Client: My target is a Paenibacillus regulator of ribonuclease activity B domain-containing protein, possibly just one domain of it: MTKYLLIVCLLSLLIGCNNTKENQSVVNVTNNKMILEQYFYSSNEEDLRELSERLKKDGYGINDFKSYELRGETEWYFYSSKEVTEDEINQEDIKSENYAKEYNVGYDGHGFPLE

My starting nanobody is: QVQLVESGGGLVQAGGSLRLSCAVSGRTFSIFAAGWFRQAPGKEREFVATIIWSSGRTLYADSVKGRFTISRDTAKNMVFLQMNSLKIEDTALYYCAVSQGPGRAFPRYDEDYAYWGQGTQVTVSS

This is the structural model for those sequences.
Amino acid sequence: MTKYLLIVCLLSLLIGCNNTKENQSVVNVTNNKMILEQYFYSSNEEDLRELSERLKKDGYGINDFKSYELRGETEWYFYSSKEVTEDEINQEDIKSENYAKEYNVGYDGHGFPLE
Amino acid sequence: QVQLVESGGGLVQAGGSLRLSCAVSGRTFSIFAAGWFRQAPGKEREFVATIIWSSGRTLYADSVKGRFTISRDTAKNMVFLQMNSLKIEDTALYYCAVSQGPGRAFPRYDEDYAYWGQGTQVTVSS
Repeated sequence: MTKYLLIVCLLSLLIGCNNTKENQSVVNVTNNKMILEQYFYSSNEEDLRELSERLKKDGYGINDFKSYELRGETEWYFYSSKEVTEDEINQEDIKSENYAKEYNVGYDGHGFPLE
Repeated sequence: QVQLVESGGGLVQAGGSLRLSCAVSGRTFSIFAAGWFRQAPGKEREFVATIIWSSGRTLYADSVKGRFTISRDTAKNMVFLQMNSLKIEDTALYYCAVSQGPGRAFPRYDEDYAYWGQGTQVTVSS
């Protein structure tokens, strides 16, 4: 038991940077670019419009600002768009949660254009 | 690029409970929402429930509201449907599905969902 753990730790501590499993496993997922859509909602149209204008000034595309009925109440909705790589998606979700909090609106997460 | 496998279907007496599971694999970072649909013999496939992957917001068909609960585990990429107070009319093949965007106003239509499982049979007897 202890001997296995020590051997594994010693192997990982040796400067075998060319003991390559760790290096190869950290190959970044991709540099492929994709259009990230991020979805915001509120029952308050004005709060949502203020966020949409802020995001436009911050360089996001703004799309499909509209309303629909949800459970008998009107819900307003738009989505932002931005070109990203896969490894940027998590940071964009965090940023958008913060935007939503600042403007007292909801954040439904991200998606991608169909086709 | 997303695969879904349902499980948990079976035979149950009216008034009983079942829990369906759906394992989602592949490009799971692209999931916007997950949903359950069902198709009874001789009927069109119908919406049951949806959950927004990130926010956890849900929508239910009126026929199951208060009896069924959709949930998901984003760490394990699992979707669940807890079915309580089952009725004979709940008998159907139940499908799990995922979308990559909101479709038209909160995903609830077949065309809103890009990837589908094979279905799991639920049979409710008297």

How does it sit?

Consultant: Every structure and binding change here is predicted, not measured. With each chain numbered sequentially, CDR1 lays Phe29 against target Glu86, Ile89 and Phe112, and Phe32 against target Tyr39 and Asp108. In CDR2, Ser55 hydrogen-bonds to target Asp108, while Arg57 forms salt bridges with target Glu75 and Asp108. CDR3 reaches target Tyr39, Tyr68, Leu70 and Phe112.

Client: What about Arg104 to Ser with Ala105 to Pro, in CDR3?

Consultant: This mutant is computed to be favorable and becomes the current lead. Neither residue at 104 holds a steady contact. Pro105 keeps alanine's packing on target Tyr68 and adds Tyr77, while binder Gly103 gains a backbone hydrogen bond to target Tyr39. Proline's ring may suit these aromatics, but the edits share the credit.

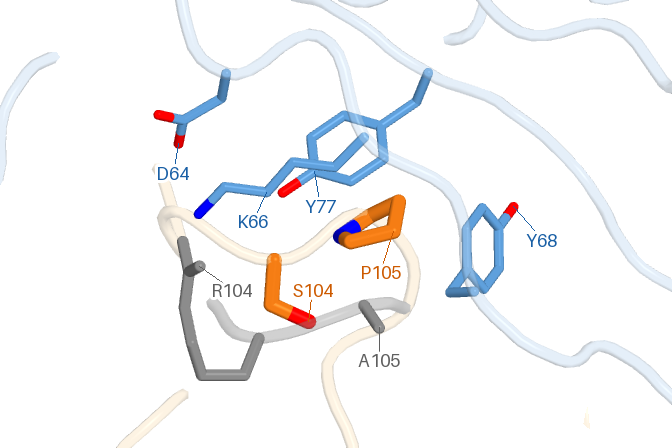
Ala105 to Pro and Arg104 to Ser with target Tyr68 and Tyr77, showing old side chains in gray, new in orange and target residues in blue. Here and below, any dashes link polar atoms that lie close in one sampled model; only those that persist from model to model count as bonds in the text.

Client: Phe32 to Tyr with Pro105 to Leu?

Consultant: The pair is computed to be strongly unfavorable. Tyr32 keeps target Tyr39 but loses Asp108 and His110. Leu105 meets the same tyrosines as proline, yet Gly103's hydrogen bond disappears. Either edit could be responsible.

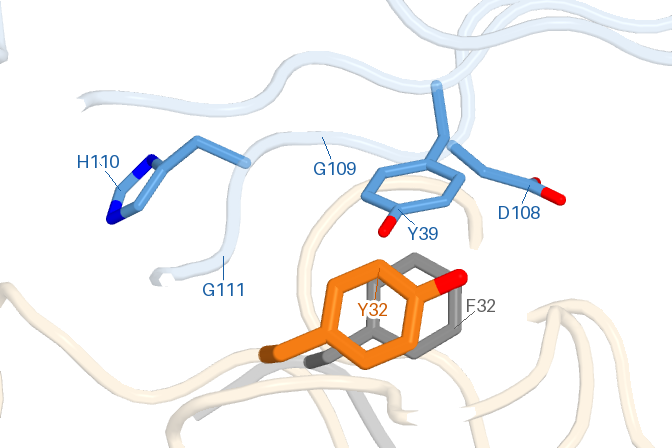
Phe32 to Tyr with target Tyr39, Asp108 and His110.

Client: Ile31 to His in CDR1, with Arg57 to His?

Consultant: Together they are computed to be highly unfavorable, with no reliable binding pose. Ile31 only grazes target His110, whereas Arg57 has two salt bridges and rests on target Tyr41, making it the likelier loss.

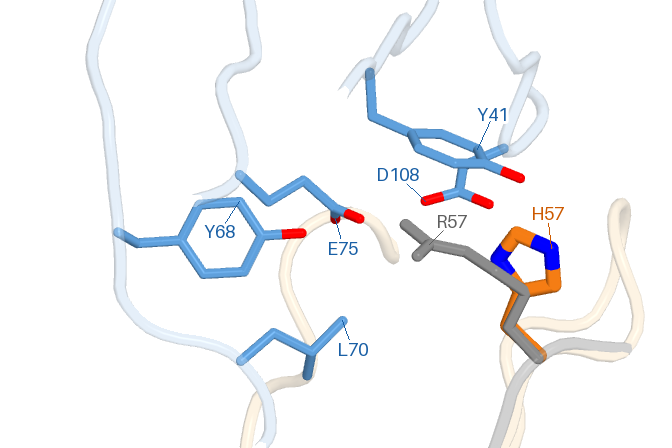
Arg57 to His, overlaid on the earlier pose, with target Tyr41, Glu75 and Asp108.

Client: Leu59 to Ile in CDR2, with Pro102 to Val in CDR3?

Consultant: This combination is computed to be favorable, and the current lead takes both. Position 59 still just brushes target Leu70. Val102 packs against target Leu114, which proline hardly reaches. That hydrophobic contact may help, though this mutant doesn't isolate it.

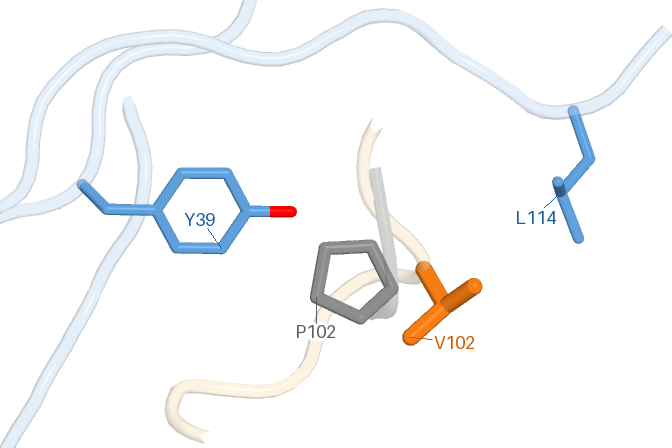
Pro102 to Val with target Tyr39 and Leu114.

Client: Ser55 to Asp?

Consultant: It is computed to be strongly unfavorable, and the pose becomes uncertain. Serine's hydroxyl hydrogen-bonds to target Asp108; aspartate would bring two negative charges together, and they probably repel.

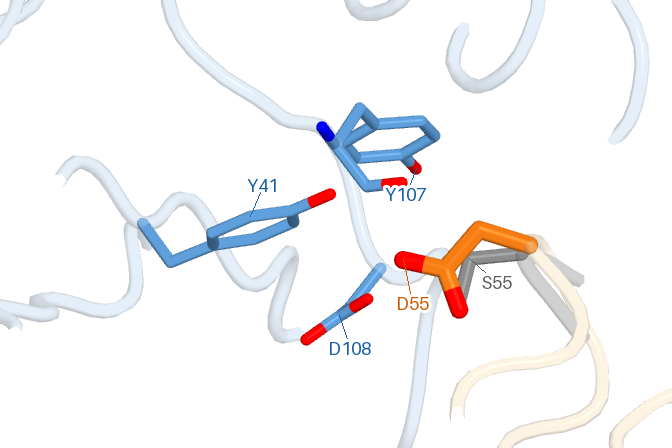
Ser55 to Asp, overlaid on the earlier pose, with target Tyr41, Tyr107 and Asp108.

Client: Arg57 to His alone?

Consultant: By itself it is computed to be very unfavorable, leaving no dependable pose. In the current lead, arginine bridges target Glu75 and Asp108 and hydrogen-bonds to target Tyr68. Histidine, shorter and mostly uncharged, presumably cannot span those acids.

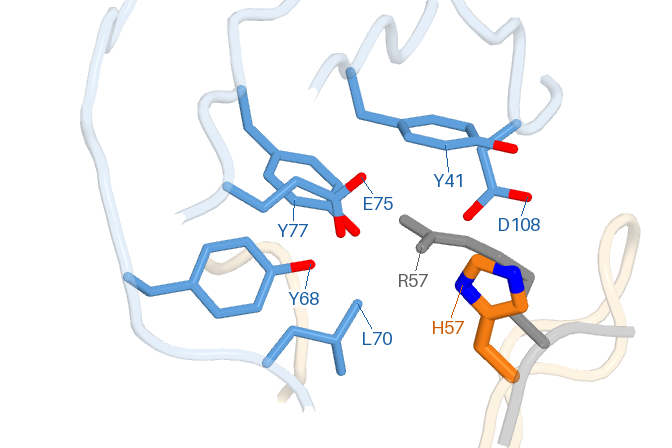
Arg57 to His with target Tyr41, Tyr68, Glu75 and Asp108.

Client: Ser55 to Asp with Arg57 to Gly?

Consultant: That mutant is computed to be sharply unfavorable and has no convincing pose. It removes the positive charge beside target Asp108 and adds a negative one. The aspartate is damaging alone, so glycine's share is unknown.

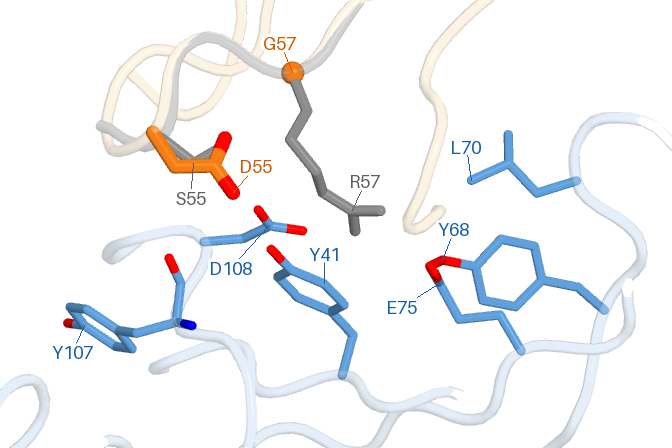
Arg57 to Gly and Ser55 to Asp, overlaid on the earlier pose, with target Glu75 and Asp108.

Client: Arg57 to His with Pro105 to Thr?

Consultant: These are computed to be heavily unfavorable, again without a trustworthy pose. Losing arginine's salt bridges could explain it all, so we learn little about threonine replacing proline against target Tyr68 and Tyr77.

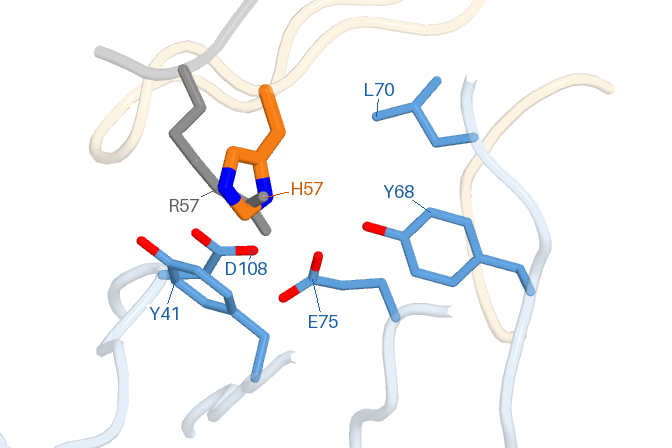
Arg57 to His with target Tyr41, Glu75 and Asp108.

Client: Phe32 to Ser?

Consultant: The edit is computed to be strongly unfavorable, and no clear pose emerges. Phenylalanine covers target Tyr39, Asp108 and His110, a surface that small, polar serine probably cannot fill.

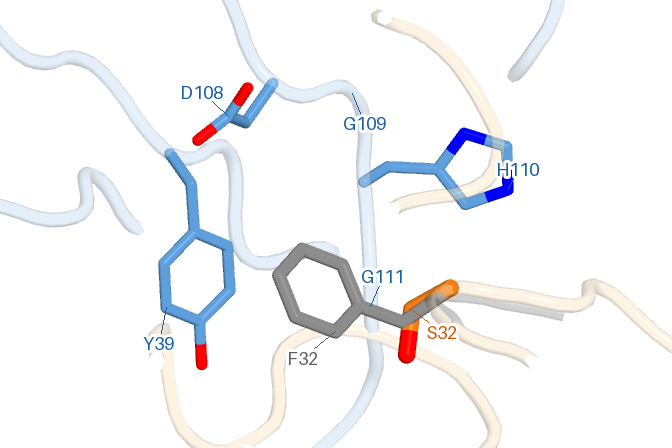
Phe32 to Ser, overlaid on the earlier pose, with target Tyr39, Asp108 and His110.

Client: Thr58 to Ser, in CDR2?

Consultant: It is computed to be neutral, so the current lead stands. Both residues hydrogen-bond to target Arg71 through their backbone, which suggests threonine's methyl group matters little.

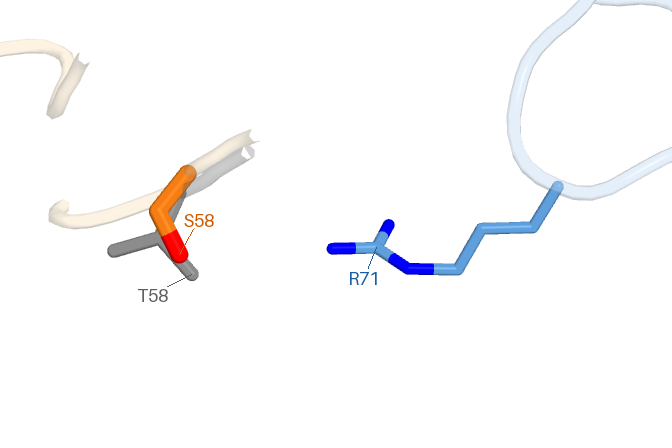
Thr58 to Ser with target Arg71.

Client: Val102 to Gly?

Consultant: Glycine is computed to be favorable and joins the current lead. Valine's packing on target Leu114 gives way to backbone hydrogen bonds with target Glu37, Tyr39 and Phe112. Binder Pro105 also gains target Tyr39, although Gly103 loses a bond to target Tyr77. Without a side chain, the loop can probably bend and approach more closely than with valine or proline.

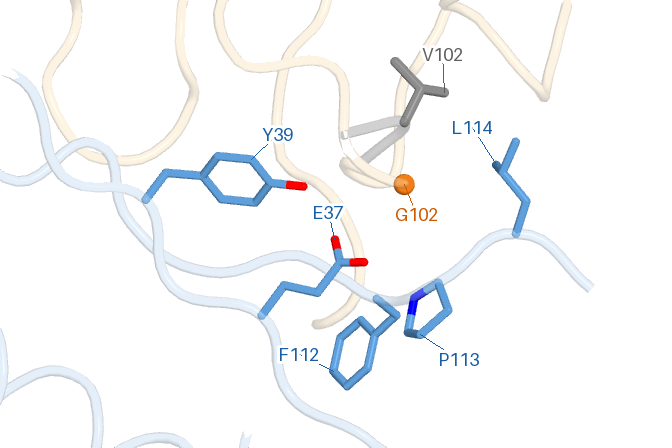
Val102 to Gly with target Glu37, Tyr39, Phe112 and Leu114.

Client: Phe32 to Tyr with Gly103 to Ser?

Consultant: This pair is computed to be unfavorable. Tyr32 trades target Asp108 and Gly109 for His110, and Ser103 loses glycine's hydrogen bond to target Tyr39. Binder Gly102 also lets go of target Phe112. Added bulk at either position may disturb the fit.

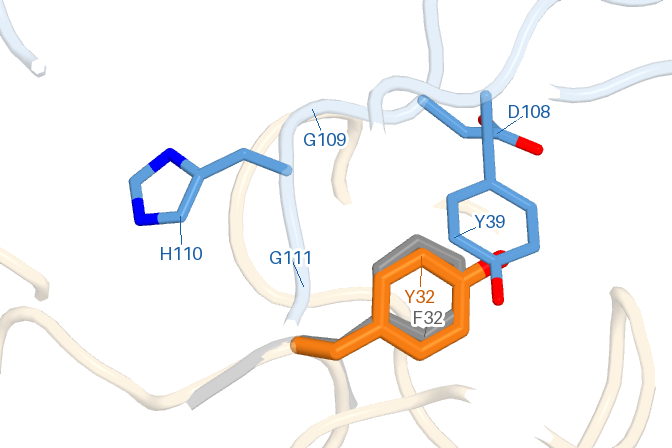
Phe32 to Tyr with target Tyr39, Asp108, Gly109 and His110.

Client: Ile59 to Leu with Ser104 to Ala?

Consultant: The effect is computed to be neutral, and neither is kept. Leu59 sits more firmly on target Leu70, while both residues at 104 merely skim target Tyr39. These positions seem peripheral.

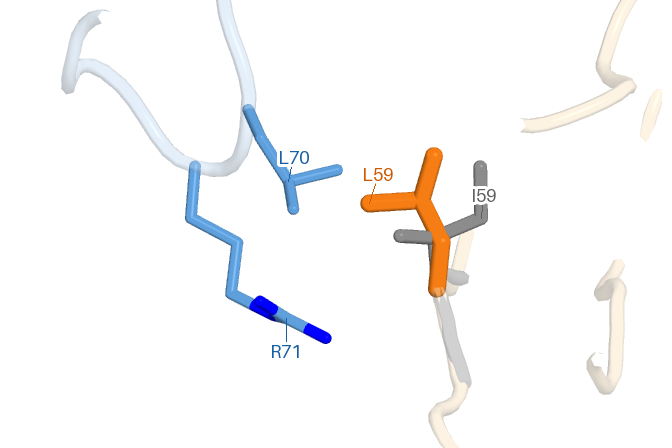
Ile59 to Leu with target Leu70 and Arg71.

Client: Phe29 to Ser, with Phe106 to Leu in CDR3?

Consultant: Overall this is computed to be neutral and isn't carried forward. Ser29 loses packing on target Met34, Glu86, Ile89 and Phe112 but keeps the backbone bond to His110. Leu106 retains target Tyr68 and drops Leu70. A new salt bridge from binder Arg27 to target Glu86 may compensate.

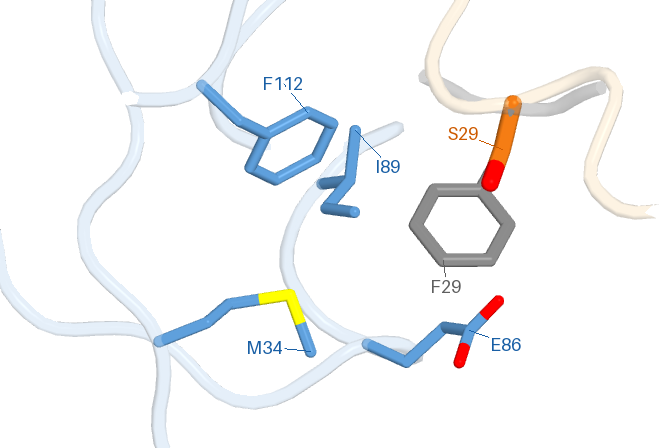
Phe29 to Ser with target Met34, Glu86, Ile89 and Phe112.

Client: Phe29 to Tyr?

Consultant: Tyrosine is computed to be neutral, leaving the current lead unchanged. It keeps all of phenylalanine's contacts except target Met34, so there seems to be room for a hydroxyl.

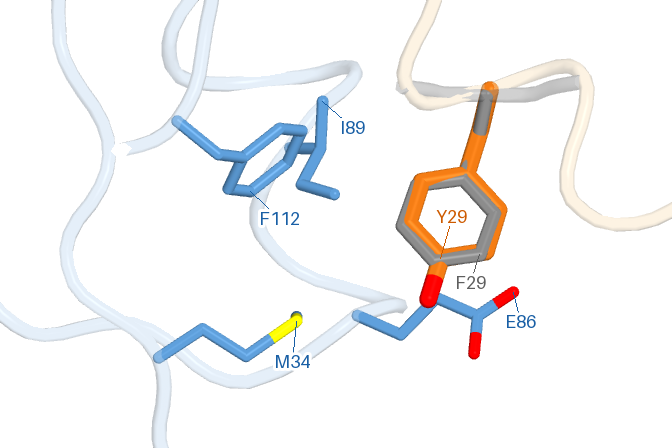
Phe29 to Tyr with target Met34, Glu86, Ile89 and Phe112.

Client: Phe32 to Gly?

Consultant: This is computed to be markedly unfavorable. Packing on target Tyr39, Asp108 and Gly109 vanishes. Binder Ser30 gains a hydrogen bond to target His110, but Phe29 loses its own, and Gln100 loses one to target Pro113. The ring may help seat both CDR1 and CDR3.

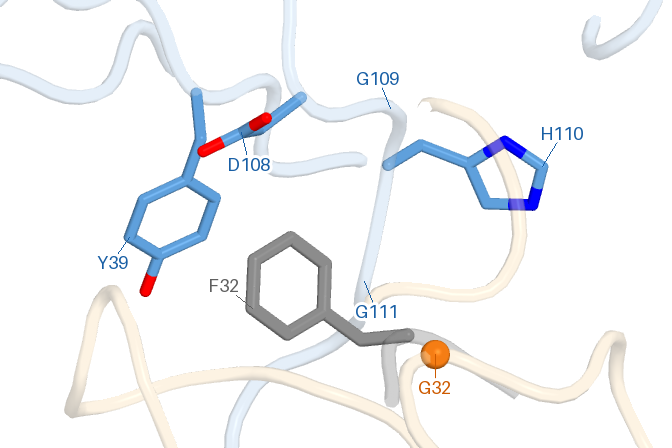
Phe32 to Gly with target Tyr39, Asp108, Gly109 and His110.

Client: Phe32 to Trp?

Consultant: It is computed to be strongly unfavorable. Tryptophan keeps phenylalanine's contacts and adds target His110, and binder Gly103 regains target Tyr77. However, binder Gln100 loses target Pro113 and Pro105 loses target Tyr39. The larger ring may nudge CDR3 aside, though the contacts don't fully explain so big a drop.

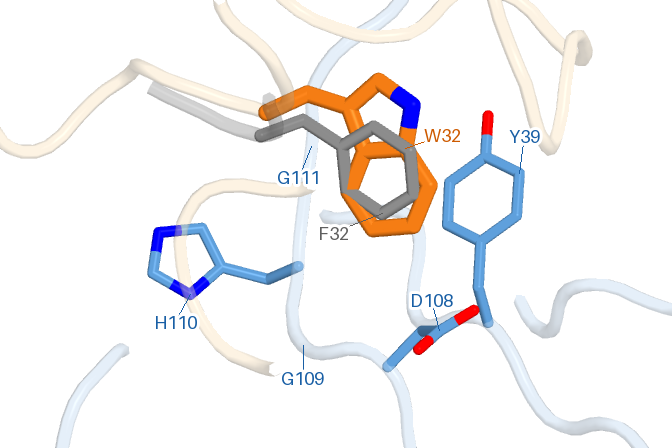
Phe32 to Trp with target Tyr39, Asp108, Gly109 and His110.

Client: Which design comes out best?

Consultant: The one carrying Leu59 to Ile, Pro102 to Gly, Arg104 to Ser and Ala105 to Pro. It is computed to be far more favorable than the start, with a confidently modelled interface: QVQLVESGGGLVQAGGSLRLSCAVSGRTFSIFAAGWFRQAPGKEREFVATIIWSSGRTIYADSVKGRFTISRDTAKNMVFLQMNSLKIEDTALYYCAVSQGGGSPFPRYDEDYAYWGQGTQVTVSS

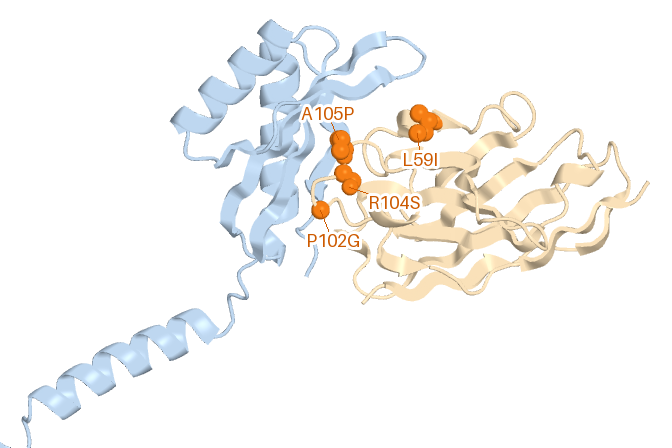
The final complex, with the target pale blue, the binder pale orange and side chains that differ from the start as orange spheres.

Client: So what does this target want from a binder?

Consultant: Around target Asp108, the predictions favor three binder residues: long, positive Arg57, which also reaches target Glu75; a small, neutral hydrogen-bond donor in Ser55; and Phe32, whose ring seems the right size. In CDR3 they favor Gly102, whose backbone bonds to target Glu37, Tyr39 and Phe112. With less certainty, they support Gly103 beside target Tyr39 and Pro105 against the target's tyrosines. Binder positions 29, 58, 59, 104 and 106 appear more forgiving, though several change only in pairs. The predictions argue against an acid at 55, giving up arginine at 57, and any smaller or larger residue tried at 32.